Designing a minibinder against a CMP/dCMP-type deaminase domain

A valine in one of the target's loops, ringed by binder side chains, is the landmark of this site. The target is a eukaryotic CMP/dCMP-type deaminase domain-containing protein, and the binder is an 88-residue helical miniprotein. All structures and outcomes here are computed predictions, and none comes from an assay.

Target sequence: MADNGLDKHYMNLAIIQAHKCIPSVGAFNVGAILVSDDNTTIIHAHSRELPGNTHAEECCFLKLLANTTSDTLAAESLPSPSTTGATIYSTMEPCGERLSGKMPCADLIIKARIRRVVIGASEPPNFISQTVGEAKLKEAGIVYDVMPEFREACLAPNKHLTTQ

Starting binder: MSDPEIFDVVQEVAEGILPEIEALFKEFHSKYAKLSSSKEKKRLIAEYRRRFFAMMGKKLKEVGLSLKDPVVEASVEAIFEIFLSKGR

This is the structural model for those sequences.
């Protein structure tokens, strides 16, 4: 059973967010929408919206926790009542590794007790080896759904990357 | 020059040598994938950071910017981190 109309709505909003990213050479442009379990909190975010090479999913958490803390301790405030049981829509698969030393978005999602992740595009076709994020989320019992009808729209903001 | 203007110039410099940057990180990721030791991984990252910063520093000097400026350095570091993570 699928309630596809609401998922389509939020994926379209995530795509709009991806188009808002300020370009950075070599960087993917990703949009994300966090919807609380009771549907009363909805956060829109995109890559690099906040300082520090921030990912869209990370920005959702920072903005949700946001009445003040611009510091790296935002992960210490997870889970919150608004994140527990929530769904995240993302135009691309959340990262499972981060070589900068920051917490990968898959680990943040797990820490936040997100119930469900919905993505429009997994790895580009030529990146078969990068599934660490999906594996982490599934092993944590998080529902992982792909909306393949949105793949082209989710990849469109990234057409200029050499990895495409 | 303001911080946003510096960021834009650093981006333009990187775009101007994008094939060289891509070649550098293709080499990095090929070697990184073969390592299992945390010490070796950190050493490899430090080596490629030095090479990337040298490459960028040479081109930035041509447009009057120096890696000694903390804003320039931070802008270059942000690009380094992007390519380390394959754009993620």
């Amino acid at each position: 059973m699928a309630d596809n109309g609401l998922d389509k709505h939020y994926m379209n909003l995530a795509i709009i967010q991806a188009h808002k990213c300020i370009p950075s050479v070599g960087a993917f442009n990703v949009g994300a929408i966090l919807v609380s379990d009771d549907n009363t909190t909805i956060i829109h975010a995109h890559s690099r919206e906040l300082p520090g090479n921030t990912h869209a999913e990370e920005c959702c958490f920072l903005k949700l926790l946001a009445n003040t803390t611009s510091d790296t301790l935002a992960a210490e405030s997870l889970p919150s009542p608004s994140t527990t049981g929530a769904t995240i829509y993302s135009t691309m698969e959340p990262c499972g590794e981060r070589l900068s030393g920051k917490m990968p978005c898959a680990d943040l999602i797990i820490k936040a007790r997100i119930r469900r992740v919905v993505i429009g595009a997994s790895e580009p076709p030529n990146f078969i080896s990068q599934t660490v994020g999906e594996a982490k989320l599934k092993e944590a019992g998080i529902v992982y759904d792909v909306m393949p009808e949105f793949r082209e729209a989710c990849l469109a903001p990234n057409k200029h990357l050499t990895t495409q | 020059m303001s911080d946003p203007e510096i960021f834009d110039v650093v981006q333009e410099v990187a775009e101007g040598i994008l094939p060289e940057i891509e070649a550098l990180f293709k080499e990095f990721h090929s070697k990184y994938a073969k390592l299992s030791s945390s010490k070796e991984k950190k050493r490899l990252i430090a080596e490629y950071r030095r090479r990337f910063f040298a490459m960028m520093g040479k081109k930035l000097k041509e447009v009057g910017l120096s890696l000694k400026d903390p804003v320039v350095e931070a802008s270059v570091e942000a690009i380094f981190e992007i390519f380390l993570s394959k754009g993620r």

Initially, binder Gln11, Glu15, Ile79 and Phe83 surround that valine, target Val25, while binder Phe28, Tyr32 and Leu84 meet target Leu99. Mutations always refer to the binder, and each candidate is compared with the baseline, the best design so far.

1. Is Phe83Met/Arg88Lys expected to keep, gain or lose binding? Result: a large predicted loss. Phe83 rests against target Val25 and Gly26, which methionine only grazes. Lys88 forms a salt bridge with target Glu123 but lacks arginine's hydrogen bond to the target Glu93 backbone. Binder Gln11 also loses its packing against the valine, so a looser fit there may contribute.

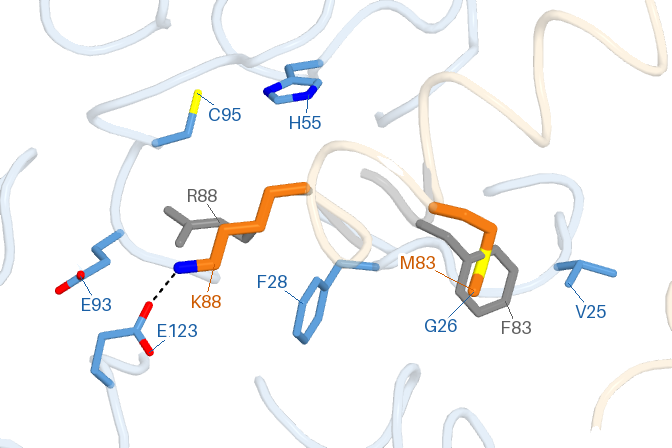
Arg88Lys and Phe83Met near target Val25, Gly26, Glu93 and Glu123, with old side chains gray, new ones orange and target residues blue. Dashes in these pictures mark polar contacts in a single prediction; the discussion ignores those that don't recur across predictions.

2. Should Ala14Met/Tyr32Ile/Ile82Thr be avoided? Result: yes, predicted binding drops sharply. No reliable bound arrangement emerges. In the baseline, Ala14 skims target Val25, Tyr32 contacts target Leu99, and Ile82 lies across target Gly26, Ala27 and Asn53. Crowding at the first position or lost hydrophobic surface at the others could be responsible.

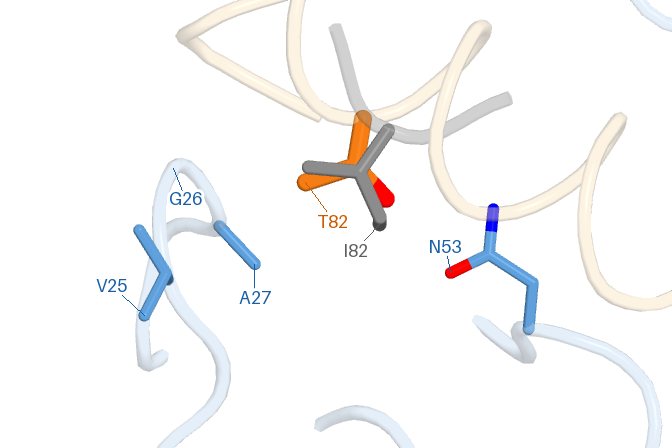
Ile82Thr beside target Val25, Gly26, Ala27 and Asn53.

3. Gain, loss or no change from Phe7Tyr/Glu22Lys? Result: a predicted gain, and this becomes the baseline. Position 7 still only brushes target Ser24, and position 22 shifts its faint contact from target Thr162 to Thr163 and Gln164. Elsewhere, binder Ser85 gains a hydrogen bond to the target Leu99 backbone. The mutated residues' own contacts do not explain the improvement.

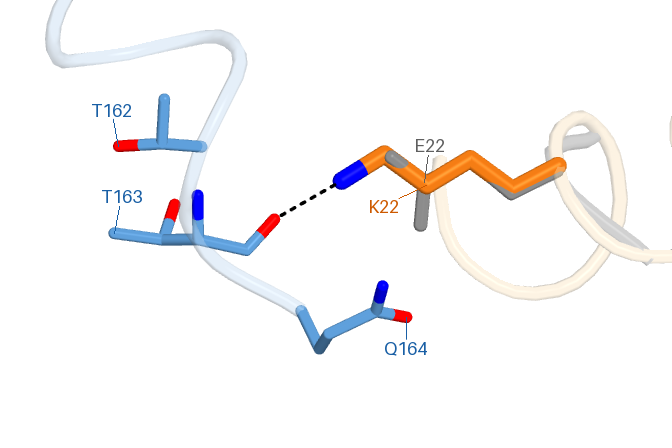
Glu22Lys near target Thr162, Thr163 and Gln164.

4. How is Ala14Pro/Glu15Ala/Lys22Val expected to affect binding? Result: it is likely to lose a great deal. The binder cannot be placed with confidence. Alanine removes most of the Glu15 side chain that lay against target Val25, and proline may distort the first helix beside it. Lys22 had little contact to lose.

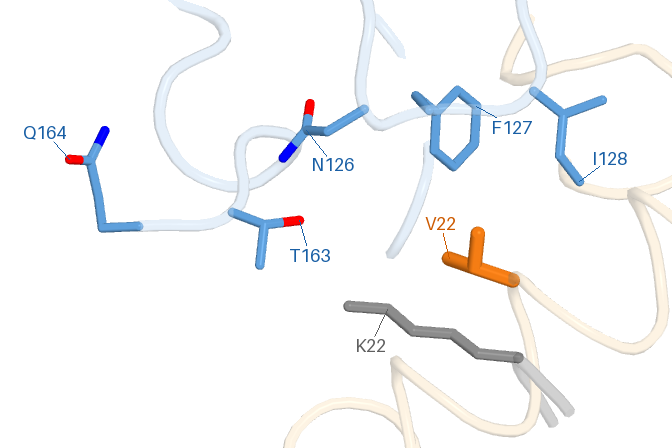
Lys22Val with target Phe127, Thr163 and Gln164.

5. Is Tyr7Lys/Phe83Gln/Ser85Trp one to avoid? Result: yes, modelled binding falls steeply. No dependable complex forms. Tyr7 was marginal, but polar glutamine replaces the ring covering target Val25 and Gly26, and bulky tryptophan replaces the serine bonded to the target Leu99 backbone. Either could spoil the fit.

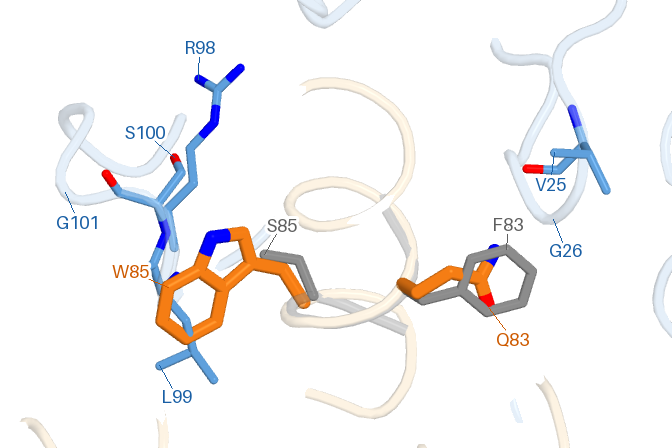
Phe83Gln and Ser85Trp, laid onto the earlier design's pose, near target Val25, Gly26 and Leu99.

6. Gain, loss or no change from Tyr7Phe/Ala14Val/Lys22Phe? Result: a large computed loss. Val14 presses more closely on target Val25 than alanine does, and binder Lys86 reaches target Phe127. However, neither new phenylalanine holds a contact, and binder Ser85 loses its hydrogen bond. Extra hydrophobic contact evidently does not guarantee a better design.

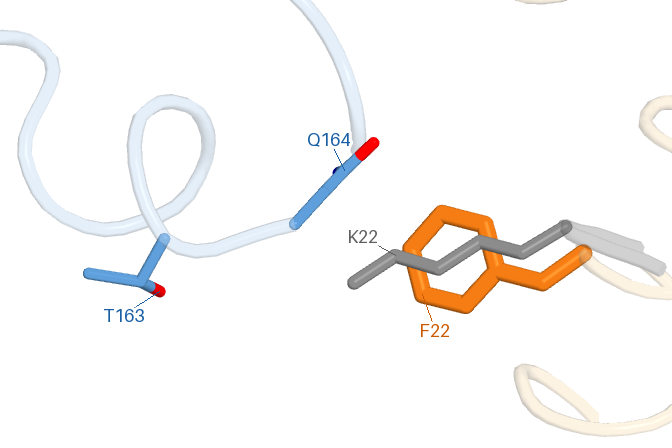
Lys22Phe near target Thr163 and Gln164.

7. Would Lys22Arg/Phe28Trp/Glu81Arg keep, gain or lose binding? Result: a heavy loss is expected. The binding geometry becomes uncertain. Lys22Arg is a conservative change at the periphery, but tryptophan enlarges the binder ring against target Leu99. Arg81 reverses the charge of a glutamate that hydrogen-bonds to target Asn53 and touches Ser100. These last two seem the likelier causes.

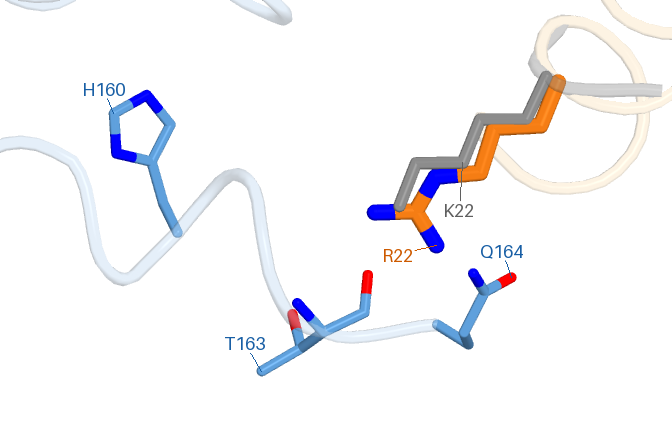
Lys22Arg, laid onto the earlier design's pose, near target His160, Thr163 and Gln164.

8. Should Tyr7Phe/Ala14Met be avoided? Result: yes, predicted binding is far weaker. The model settles on no convincing placement. Phe7 was compatible with the starting complex, so suspicion falls on Met14, which may not fit where alanine just reaches target Val25.

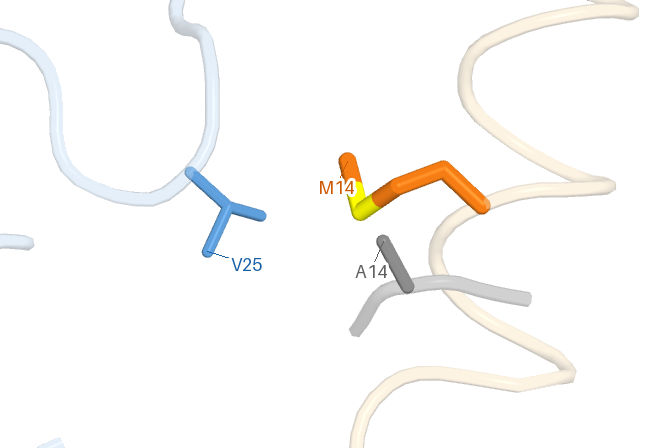
Ala14Met beside target Val25.

9. Gain, loss or no change from Gln11Asp/Glu81Arg/Ile82Val? Result: a large predicted loss. No trustworthy complex remains. Aspartate is shorter than Gln11 and lacks its amide donor, so it probably cannot reproduce the hydrogen bonds to target Ser24 and the Val25 backbone. The other mutations alter both side chains that meet target Asn53.

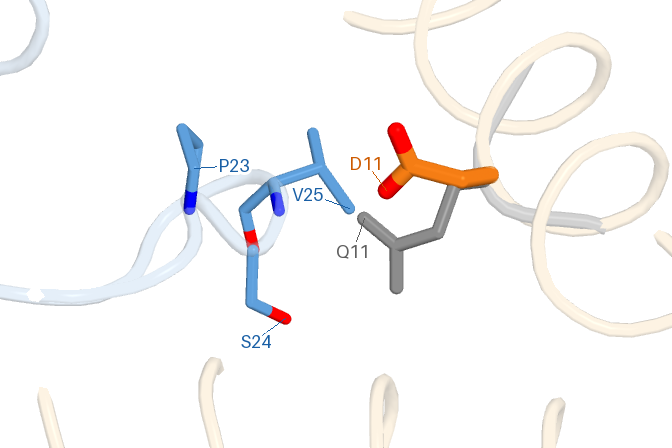
Gln11Asp, laid onto the earlier design's pose, beside target Pro23, Ser24 and Val25.

10. What is expected of Tyr32His/Ala78Asp/Ser85Asp? Result: it is likely to gain binding, and all three mutations join the baseline. His32 maintains contact with target Leu99, while Asp78 trades a backbone hydrogen bond for packing against target Asn53. Asp85 keeps serine's bond to the target Leu99 backbone and also nestles against Arg98 and Leu99. Binder Glu81 exchanges its bond to target Asn53 for a salt bridge with Lys102. Acidic groups plausibly suit this basic stretch of the target, though no single mutation can take the credit.

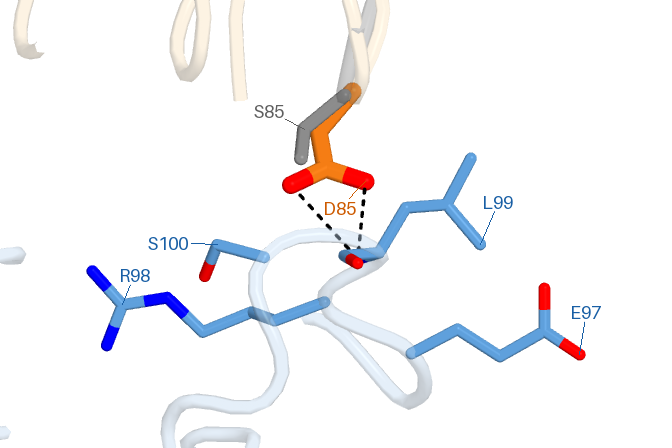
Ser85Asp with target Glu97, Arg98, Leu99 and Ser100.

11. Should Asp69Asn/Lys86Arg be avoided? Result: not necessarily, as it is predicted to be about neutral. Position 69 has no lasting target contact in either form. Arg86 grazes target Phe28, as lysine does, and also Asn126. Binder Arg88 loses a salt bridge that the baseline makes with target Glu93, at no clear net cost. The baseline stands.

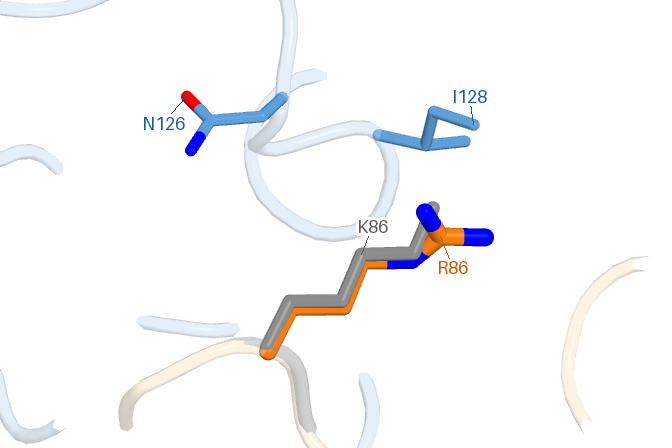
Lys86Arg near target Asn126 and Ile128.

12. Gain, loss or no change from Leu18Arg/Asp78Glu/Gly87Ser? Result: a large modelled loss. Arg18 retains leucine's contact with target Val25 and reaches Gln164 and the His160 backbone, but Glu78 has only a slight hold on target Asn53. Ser87 bonds to the target Gly26 backbone, giving up glycine's backbone pairing with target Phe28. Binder Asp85 gains a salt bridge to target Arg98, yet the new contacts apparently cannot offset the losses, which include binder Glu15 against the valine and the Arg88 salt bridge.

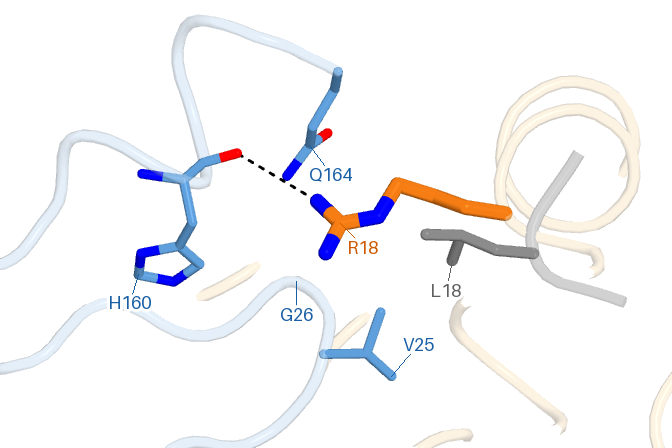
Leu18Arg with target Val25, Gly26, His160 and Gln164.

13. Is Asp78Ala/Gly87Ala expected to keep, gain or lose binding? Result: it is likely to lose binding, though less severely. Ala78 restores the earlier backbone bond to target Asn53, but Ala87 loses the pairing with target Phe28. Binder Glu81 switches from target Lys102 back to Asn53, and binder Tyr7 loses a hydrogen bond that the baseline makes to the target Pro23 backbone. Both replacements of Gly87 remove the same pairing, suggesting that this loop needs glycine's flexibility.

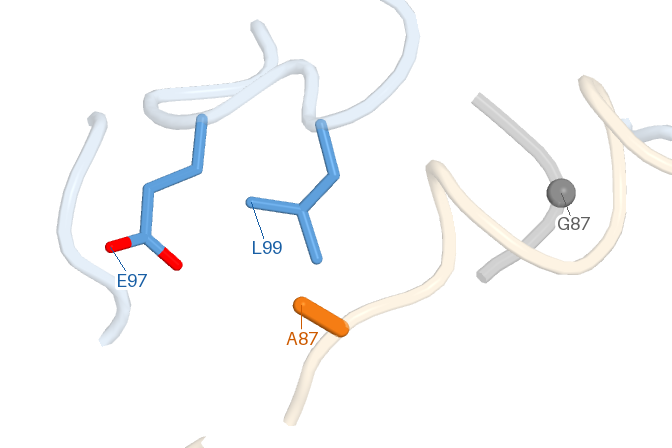
Gly87Ala near target Glu97 and Leu99, with the old binder laid onto the new pose.

14. Is Ala14Arg/Phe28Ser best avoided? Result: yes, computed binding drops sharply. The binder finds no well-defined position. Arginine puts a long, charged chain beside target Val25, and serine removes a ring that contacts target Leu99, so both hydrophobic patches may suffer.

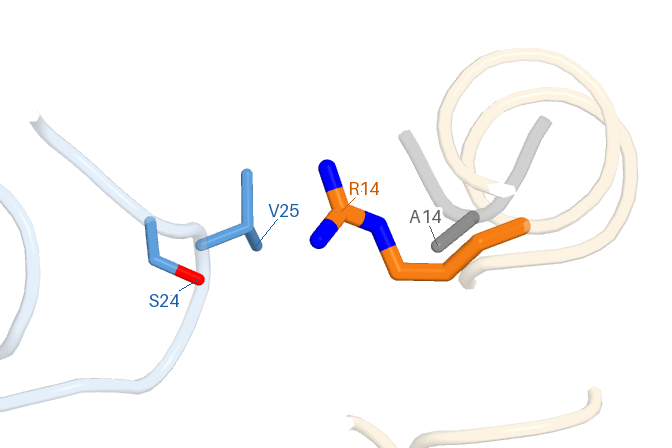
Ala14Arg near target Ser24 and Val25.

15. Gain, loss or no change from Gln11Leu/Leu84Ile? Result: a large predicted loss. Leu11 lies against target Ser24 and Val25 but cannot make glutamine's hydrogen bonds, while Ile84 preserves contact with target Leu99. Binder Tyr7 also loses its bond to target Pro23, and binder Ile79 leaves the valine. The missing polar anchor is a plausible cause.

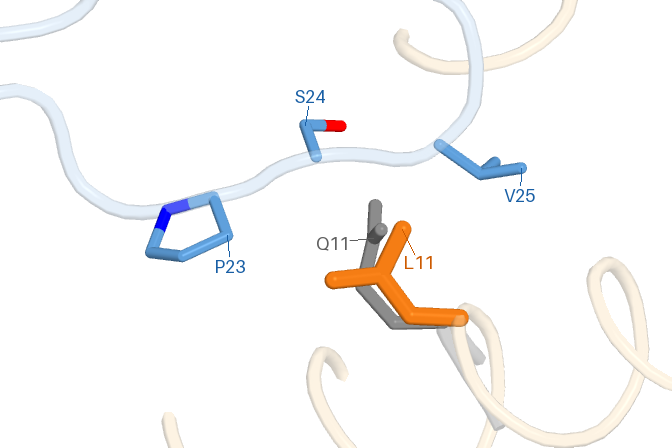
Gln11Leu beside target Pro23, Ser24 and Val25.

The best design is candidate 10, carrying Phe7Tyr/Glu22Lys/Tyr32His/Ala78Asp/Ser85Asp. It has a confidently modelled interface and is predicted to bind far better than the starting binder.

Final binder: MSDPEIYDVVQEVAEGILPEIKALFKEFHSKHAKLSSSKEKKRLIAEYRRRFFAMMGKKLKEVGLSLKDPVVEASVEDIFEIFLDKGR

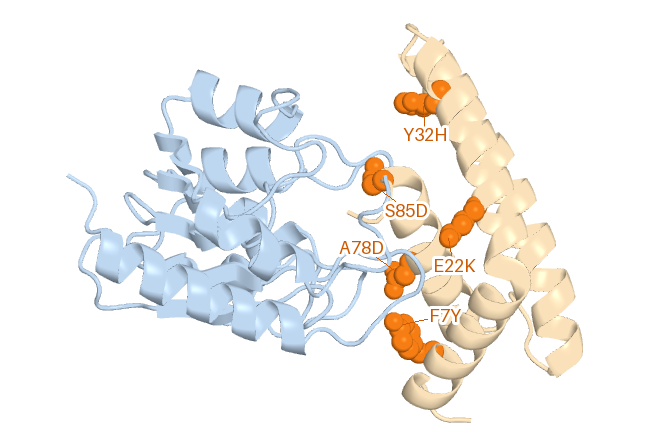
The final complex, with the target pale blue, the binder pale orange and side chains that differ from the start as orange spheres.

The predictions favor a binder that covers two hydrophobic target residues and secures the loops around them with polar contacts. Around target Val25 and its neighbors, they favor nonpolar Leu18, Ile79, Ile82 and Phe83, the long side chain of Glu15 and a small Ala14, with Gln11 and Tyr7 supplying hydrogen bonds. Target Leu99 is covered by binder Phe28, His32, Ile45 and Leu84. Acidic binder residues at 78, 81 and 85 suit target Asn53, Lys102 and Arg98, respectively. Binder Gly87 pairs with the target Phe28 backbone, and binder Arg88 reaches target His55, Glu93 and Glu123.

The predictions argue against enlarging binder position 14, replacing Gln11, Phe28, Phe83 or Gly87, and putting a positive charge at 81. Because every candidate combines mutations, these position-by-position preferences remain inferences.